Engineer: This site on LSm3, a U6 snRNA-associated Sm-like protein, sets greasy strand side chains among charged and polar ones. A binder has to cover the former without leaving the latter buried and unpaired. Ours is a nanobody, numbered sequentially along its chain.

The target sequence is: MADEVEQPPSTNTVEEPLDLIRLSLDERIYVKMRNDRELRGRLHAYDQHLNMILGDVEETVTTVEIDEETYEELYKSTKRNIPMLFVRGDGVVLVAPPLRVG

The starting binder is: EVQLVESGGGLVQPGGSLRLSCAASGFTDRILAMAWYRQAPGKGRELVAGIMASGVTHYADSVKGRFTISRDNAKNTLYLQMNSLRPEDTAVYYCAAAVDDGSDDYFFDHWGQGTLVTVSS

A model of the two together, with the target as the first chain:
Amino acid sequence: MADEVEQPPSTNTVEEPLDLIRLSLDERIYVKMRNDRELRGRLHAYDQHLNMILGDVEETVTTVEIDEETYEELYKSTKRNIPMLFVRGDGVVLVAPPLRVG
Amino acid sequence: EVQLVESGGGLVQPGGSLRLSCAASGFTDRILAMAWYRQAPGKGRELVAGIMASGVTHYADSVKGRFTISRDNAKNTLYLQMNSLRPEDTAVYYCAAAVDDGSDDYFFDHWGQGTLVTVSS
């Protein structure tokens, strides 16, 4: 029989979002949502569908507008603080735990 | 619309137990998560425990092992079993819900009026 060929791990990238989320329980977490919403908050709970309960959340929404006088692109960010937020998993694009460098 | 009514608060000795109830009415099928908060005199509201529609629960560190959150979907009622009560648990306890109302934001913005729990000898 042919020798066993062990494939090296291809990256240090987490293969599933649930592994990243599990490591972030009771810690701050970054969540990128659809529609250019970014959330930074403490992860209180999650389920297998990436539904999450976040606390002490800072939400940032970024929009791009065209100045009708100068025709320049203007990037606007609106921030708000949300004491507690339920996040639907179907709207999550990316999660990053605070354990990641950067 | 979803409405929440708490009950079960009262005066209890240290080490005692109480069971809080929160009756939910209205379009309860749209509840995504429910939680218990408390507010002690001179302090802000703090999360005590929460439960997702999926059944996943979480607890504040100060109550782990003493309090149990549960929900009876047939009765649309949220419970908080509080054991080994301490004077530090004295607070007004609020039931809260995050509801899918067709908007794109799911804040915990449905609240009851609160029920007072006093733990003293």
């Amino acid at each position: 029989m042919a020798d066993e060929v062990e494939q090296p791990p291809s990256t240090n990238t987490v293969e599933e979002p649930l592994d990243l989320i599990r490591l972030s329980l009771d810690e701050r977490i970054y969540v990128k949502m659809r529609n250019d919403r970014e959330l930074r908050g403490r992860l209180h709970a999650y389920d297998q569908h990436l539904n999450m309960i976040l606390g002490d959340v800072e939400e940032t929404v970024t929009t791009v507008e065209i100045d009708e006088e100068t025709y320049e692109e203007l990037y606007k960010s609106t921030k708000r603080n949300i004491p507690m937020l339920f996040v639907r998993g179907d709207g999550v694009v990316l999660v990053a735990p605070p354990l990641r460098v950067g | 619309e979803v409405q929440l009514v708490e009950s079960g608060g009262g005066l209890v000795q240290p080490g005692g137990s109480l069971r809080l109830s929160c009756a939910a009415s209205g379009f309860t099928d749209r509840i995504l998560a429910m939680a218990w908060y408390r507010q002690a005199p001179g302090k802000g509201r703090e999360l005590v425990a929460g439960i997702m529609a999926s059944g996943v629960t979480h607890y504040a560190d100060s109550v782990k092992g003493r309090f149990t959150i549960s929900r009876d979907n047939a009765k649309n009622t949220l419970y908080l079993q509080m054991n080994s009560l301490r004077p530090e648990d004295t607070a007004v306890y609020y039931c809260a819900a995050a509801v899918d109302d067709g908007s794109d934001d799911y804040f915990f913005d449905h609240w009851g009026q609160g029920t007072l729990v006093t733990v003293s000898s």

Analyst: Every structure and outcome here is computed by a structural model, so each is plausible but unconfirmed by measurement. At the start, the binder's CDR1 touches target Phe86, CDR2 lies along target His44 to Asp47, the framework meets target Met84, and CDR3 reaches the strand around target Leu85 and several arginines. Each design is made from the best so far, the template, and compared with it.

Engineer: Quick sanity check on p.Val56Trp: predicted gain, loss, or wash?

Analyst: A large loss. Binder Val56, in CDR2, only brushes target Tyr46 and Asp47, and with tryptophan the binder has no reliable placement. The indole may be too bulky for that edge, though there are no new contacts to confirm it. Valine stays.

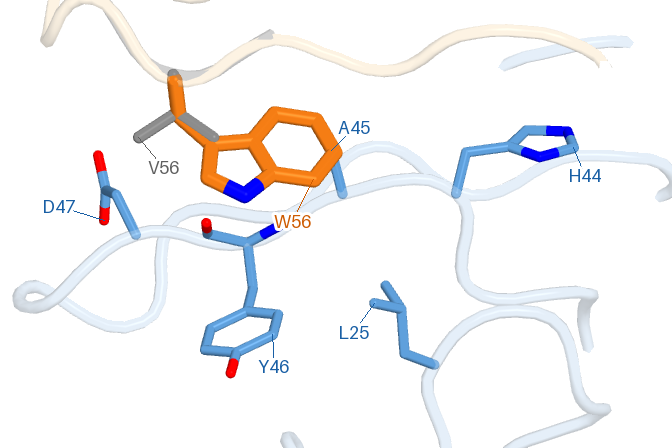
The p.Val56Trp variant laid onto the earlier pose near target Tyr46 and Asp47, with the old side chain gray, the new one orange and target residues blue. In every panel, a dashed line is a polar contact in that particular model; a bond that most other predictions lack is treated as absent in the text.

Engineer: Is binding expected to be tighter or looser after p.Met52Asp?

Analyst: Far looser, by prediction. Binder Met52 in CDR2 spreads across target Ala45, Tyr46, Asp47, Ile53, Phe86 and the target's own Met52. Aspartate yields no trustworthy pose. It is probably too short and polar to cover that surface, and it would bring a negative charge near target Asp47. We keep methionine.

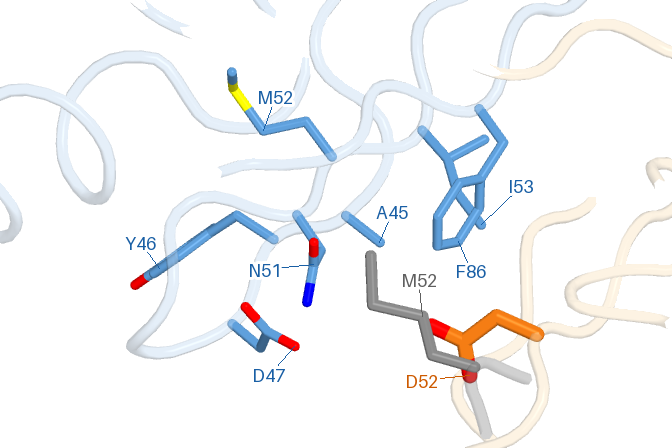
The p.Met52Asp edit beside target Ala45, Tyr46, Asp47, Ile53 and Phe86.

Engineer: Tell me plainly whether p.Tyr106Ala is predicted to help or harm binding.

Analyst: It helps greatly, and this design becomes the template. Binder Tyr106 in CDR3 rests against target Phe86 and Arg88 and makes a backbone-to-backbone hydrogen bond with Phe86. Alanine gives up the packing but keeps that bond, which needs no side chain. Binder Asp104 gains a salt bridge to target Arg34 and a backbone bond with Arg88, while approaching the like-charged Asp90. The two Met52 residues lose touch. Removing the ring may let the loop settle better along the target.

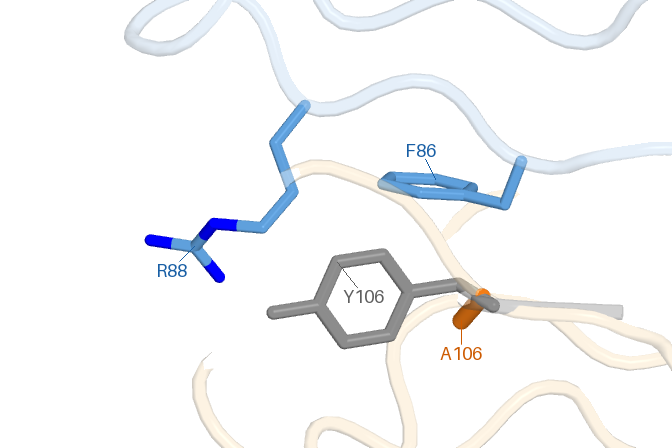
The p.Tyr106Ala edit with target Phe86 and Arg88.

Engineer: What is the forecast for p.Ala33Leu + p.Ser54Asp + p.Asp105Gln: gain, loss, or wash?

Analyst: A heavy loss, so the template stands. In it, binder Ala33 touches target Phe86, binder Ser54 grazes target Asp47, and binder Asp105 pairs with target Arg37 while lying against Leu85. The new design cannot be placed with confidence. Crowding by leucine or repulsion between aspartates could be responsible, but the edits cannot be separated.

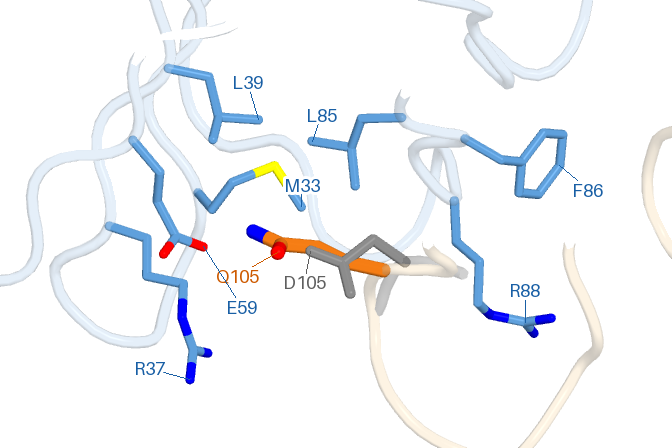
The p.Asp105Gln edit near target Arg37, Leu85 and Arg88.

Engineer: Tighter or looser modelled binding after p.Asp105Asn?

Analyst: Neither, really. Asparagine has nearly the shape of aspartate without the charge, and it keeps the contact with target Leu85 while losing the salt bridge to Arg37. Binder Asp104 also slips off target Gly91. The bridge seems to be worth little, as is common when water competes for both charges. The edit is not carried forward.

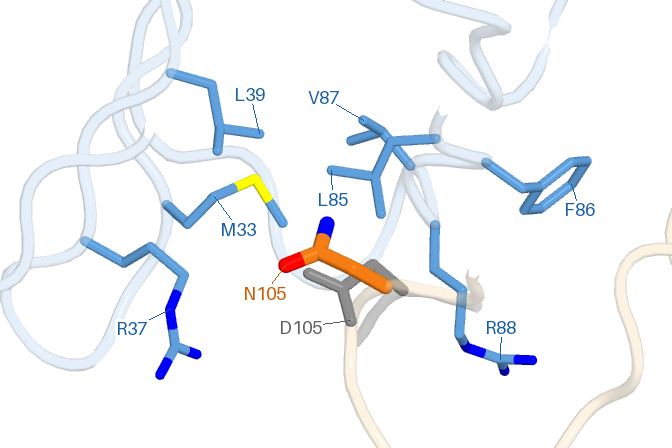
The p.Asp105Asn edit with target Met33, Arg37 and Leu85.

Engineer: Should we expect p.Leu32Thr + p.Ser103Lys + p.Asp104Leu to help or harm?

Analyst: To harm, badly, and none is kept. Binder Thr32 still touches target Phe86. Binder Lys103 makes a backbone hydrogen bond with target Arg88, which serine hardly reaches. Binder Leu104 keeps its backbone bond to that arginine and lies against target Arg34, Asn35 and Gly91, but forfeits the Arg34 salt bridge. Elsewhere, binder His58 gains a bond to the target His44 backbone, and binder Met52 leaves target Asp47. The lost charge pair or a less greasy residue 32 may matter, but the contacts identify no single cause.

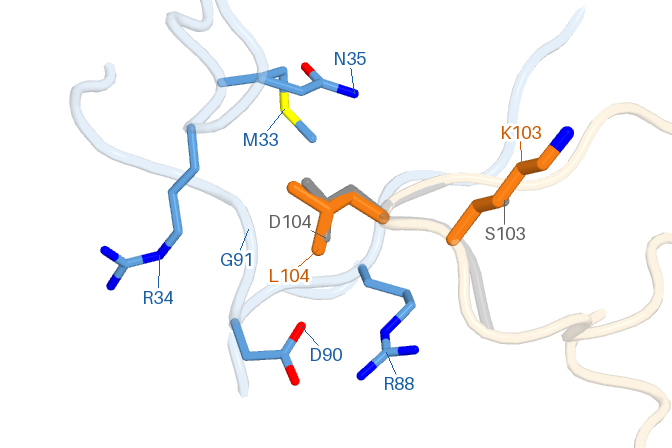
The p.Ser103Lys + p.Asp104Leu edits near target Arg34, Asn35, Arg88 and Gly91.

Engineer: A quick check on p.Leu32Phe: computed gain, loss, or wash?

Analyst: A large loss. Binder Leu32 in CDR1 sits against target Phe86, and phenylalanine leaves no dependable pose. Two aromatic rings can pack well, but only with room to align, and I suspect the longer, flat side chain lacks it here. Leucine remains.

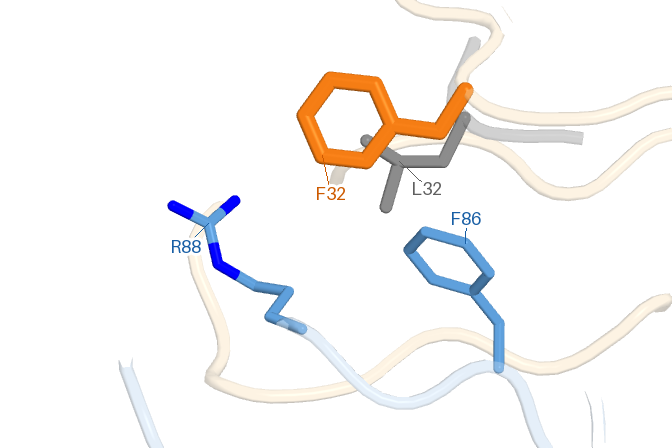
The p.Leu32Phe edit beside target Phe86 and Arg88.

Engineer: Does the prediction come out tighter or looser with p.His58Phe?

Analyst: Tighter, making this the new template. In the outgoing one, binder His58 in CDR2 packs only against target His44. Phenylalanine keeps that contact and adds target Ala45, Ile53 and Met84. Those three are nonpolar, so a hydrocarbon ring probably suits them better than histidine, whose nitrogens prefer water or a hydrogen-bonding partner.

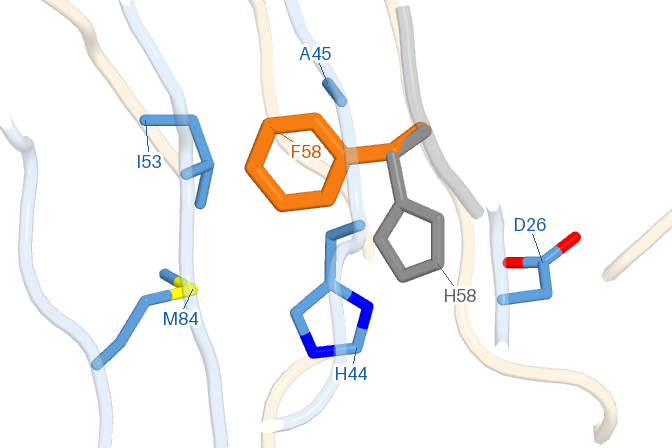
The p.His58Phe edit with target His44, Ala45, Ile53 and Met84.

Engineer: Plainly, does p.Leu32Ile + p.Ala98Arg + p.Asp104Tyr help or harm predicted binding?

Analyst: It harms it severely, and we leave it behind. In the template, binder Leu32 contacts target Phe86, which binder Ala98 just reaches, and binder Asp104 engages target Arg34, Arg88 and Gly91. No credible pose emerges afterward. Altered branching, a long charged side chain beside a greasy ring and a lost salt bridge are all possible causes.

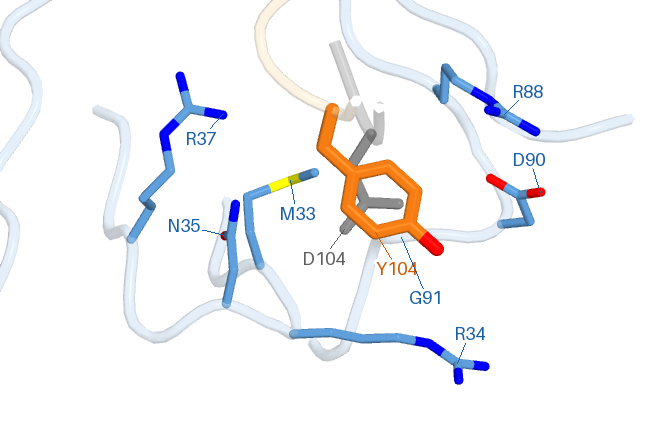
The p.Asp104Tyr edit near target Arg34, Arg88, Asp90 and Gly91.

Engineer: Is p.Phe108Arg a gain, a loss, or a wash in the model?

Analyst: A loss. Binder Phe108 in CDR3 covers target Ile53 and Met84, whereas arginine merely skims Leu85. Binder Leu47 and Phe58 also lose target Met84. New contacts appear, from binder Tyr37 to the target Pro83 backbone and from binder Ala98 to target Phe86, and the salt bridge with target Arg34 passes from binder Asp104 to Asp105. These apparently cannot replace the hydrophobic cover, so phenylalanine stays.

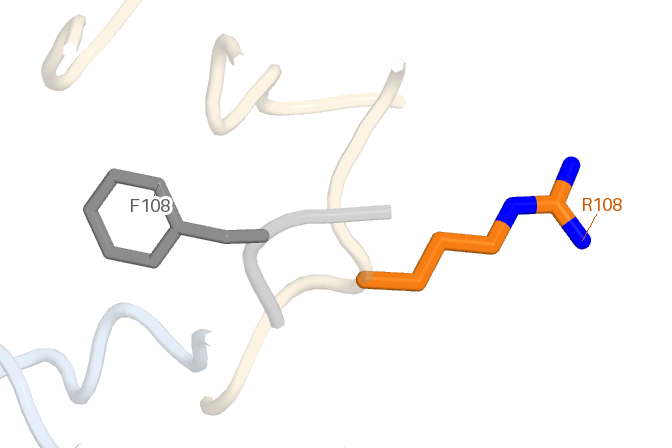
The p.Phe108Arg edit, with the old binder laid onto the new pose.

Engineer: Tighter or looser predicted binding after p.Arg30Ser?

Analyst: Neither, really. At this CDR1 position, neither arginine nor serine holds a lasting contact with the target, which likely explains the indifference. Binder Phe58 loses target Met84 at no evident cost. The template is unchanged.

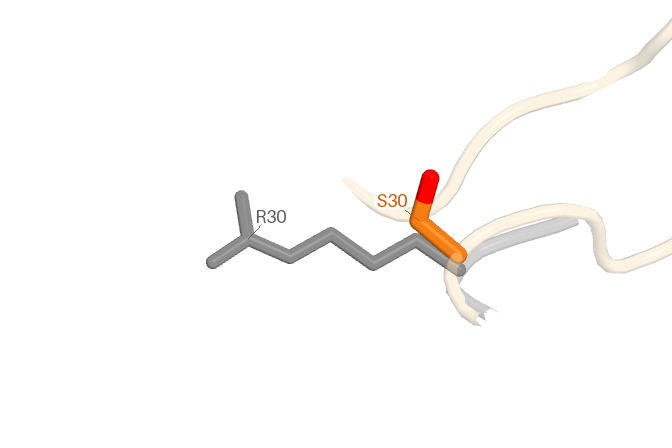
The p.Arg30Ser edit, with no target residue close enough to draw.

Engineer: Does the model say p.Ser54Arg + p.Ala98Leu + p.Phe108Thr helps or harms?

Analyst: It harms, by a wide margin. Binder Arg54 replaces serine's hydrogen bond to target Asp47 with a salt bridge and also bonds to His49. Binder Leu98 reaches target Met84, Leu85 and Phe86. But binder Thr108 has no stable contact, binder Ala33 leaves target Phe86, and target Met84 loses binder Leu47 and Phe58 while gaining Ala35. Binder Asp61 also nears the like-charged target Asp26. Losing the ring at 108 is a reasonable suspect, given the arginine result there, though this design doesn't isolate it. All three edits are dropped.

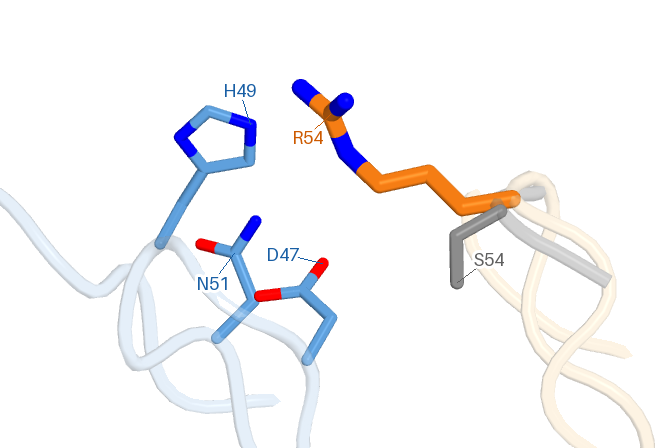
The p.Ser54Arg edit with target Asp47, His49 and Asn51.

Engineer: Sanity check on p.Phe58Trp + p.Asp105Thr + p.Phe107Leu: expected gain, loss, or wash?

Analyst: A gain, and all three enter the template. Binder Trp58 holds target His44, Ala45 and Ile53, although both it and binder Tyr37 lose target Met84. Binder Thr105 exchanges the salt bridge with target Arg37 for a hydrogen bond and nestles against Arg37, Leu85 and Val87. Binder Leu107 keeps target Leu85 but releases Arg80 and Ile82. Threonine's hydroxyl and methyl may suit that mixed patch, but the credit belongs to the set.

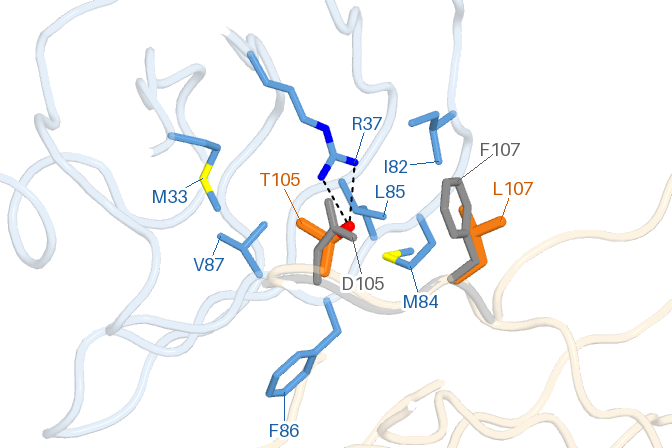
The p.Asp105Thr + p.Phe107Leu edits near target Arg37, Ile82, Leu85 and Val87.

Engineer: Is computed binding tighter or looser with p.Ala106Ile?

Analyst: About the same, so alanine stays. Isoleucine preserves the backbone bond with target Phe86 and adds packing against Phe86 and Arg88. Meanwhile, binder Thr105 gives up target Arg37 and Val87 and picks up Met33. What one position gains, its neighbour may be paying for.

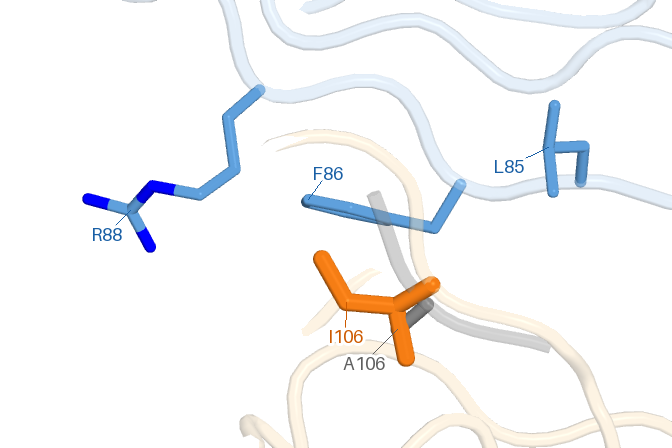
The p.Ala106Ile edit beside target Leu85, Phe86 and Arg88.

Engineer: Tell me whether p.Met52Asn + p.Ala106Trp + p.Leu107Ile is expected to help or harm.

Analyst: It harms greatly, and the template holds. There, binder Met52 spans target Ala45, Tyr46, Asp47, Asn51 and Ile53, binder Ala106 bonds to the target Phe86 backbone, and binder Leu107 touches target Leu85. The new design's position is too uncertain to read. A short polar residue at 52 and a big ring at 106 both echo earlier unfavorable choices, but any of the three edits could contribute.

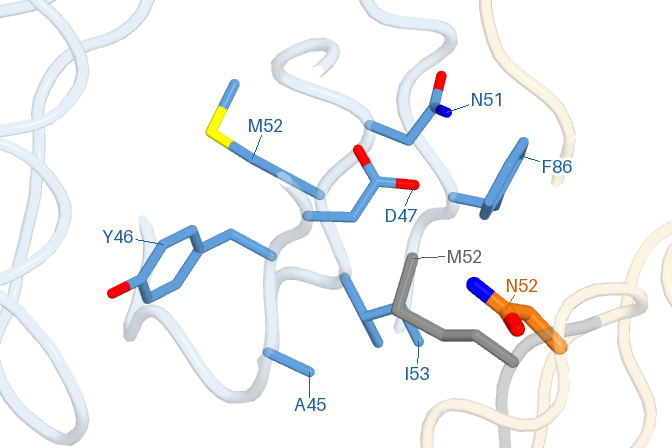
The p.Met52Asn edit near target Ala45, Tyr46, Asp47, Asn51 and Ile53.

Engineer: And p.Phe108His: predicted gain, loss, or wash?

Analyst: A loss. Histidine retains target Met84 but no longer reaches Ile53, where binder Phe108 touches both. A ring alone therefore seems insufficient, and the position probably needs phenylalanine's size and nonpolar face. We keep it.

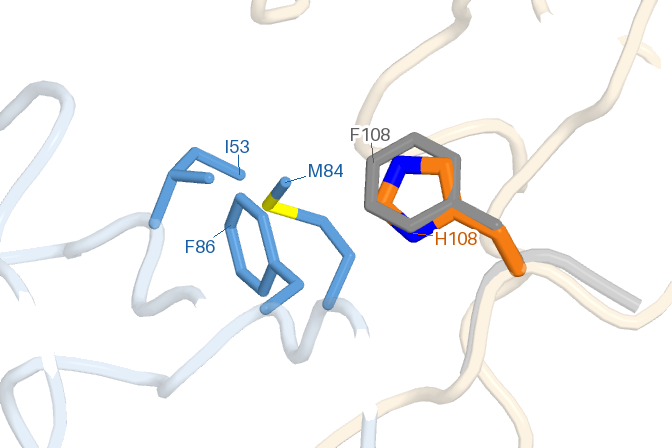
The p.Phe108His edit with target Ile53, Met84 and Phe86.

Engineer: Should we expect tighter or looser binding after p.Ser103Tyr?

Analyst: Neither, really. Like serine, tyrosine at this CDR3 position only grazes target Arg88, so the added ring seems to find little to cover. Binder Asp104 gains a salt bridge to target Arg37 and moves clear of Asp90, and the contacts don't explain why that brings no benefit. Serine remains.

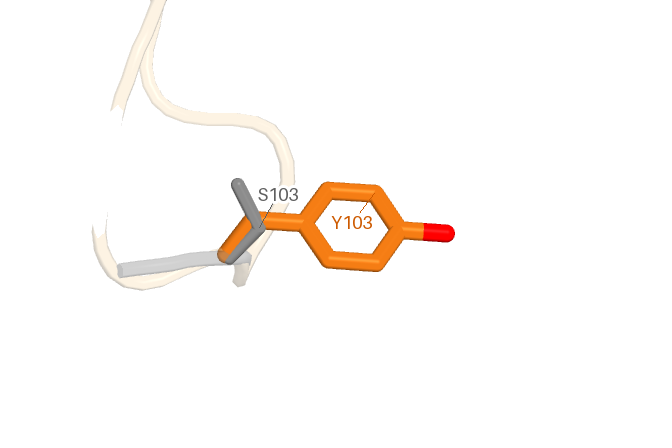
The p.Ser103Tyr edit, with no target residue near enough to be shown.

Engineer: Which design comes out best overall?

Analyst: The one carrying p.His58Trp + p.Asp105Thr + p.Tyr106Ala + p.Phe107Leu relative to the start. It is predicted to bind far better than the starting binder, and its interface is modelled with confidence.

Its sequence is: EVQLVESGGGLVQPGGSLRLSCAASGFTDRILAMAWYRQAPGKGRELVAGIMASGVTWYADSVKGRFTISRDNAKNTLYLQMNSLRPEDTAVYYCAAAVDDGSDTALFDHWGQGTLVTVSS

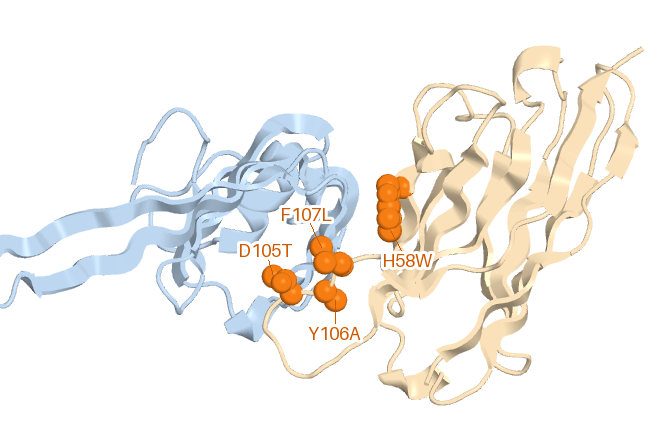
The whole final complex, with the target pale blue, the binder pale orange and side chains that differ from the start as orange spheres.

Engineer: So what does this target want from a binder?

Analyst: The predictions favor well-fitted hydrophobic cover on its strands. That means binder Met52 across target Ala45 to Asp47 and Ile53, binder Phe108 on target Ile53 and Met84, and a largely nonpolar ring at binder 58. Phenylalanine improves that position by itself, while tryptophan succeeds as part of a set. Binder Leu32 on target Phe86 and binder Leu47 on target Met84 extend the cover.

Along CDR3, they favor backbone hydrogen bonds from binder 104 and 106 to target Arg88 and Phe86, respectively, with alanine or isoleucine at 106 in preference to tyrosine. Binder Thr105 and Leu107 fit around target Leu85, though their support comes only together with Trp58. The best design also retains polar links from binder Ser54 to target Asp47 and from binder Asp100 to target Arg88, whereas the charges at binder 30 and 105 appear dispensable.

They disfavor polar or charged replacements at binder 52 and 108, and bulky aromatics at 32, 56 and 106. Extra contacts and salt bridges do not reliably improve predicted binding, so the priority is to preserve the hydrophobic cover and leave CDR3 room to pair with the target's backbone.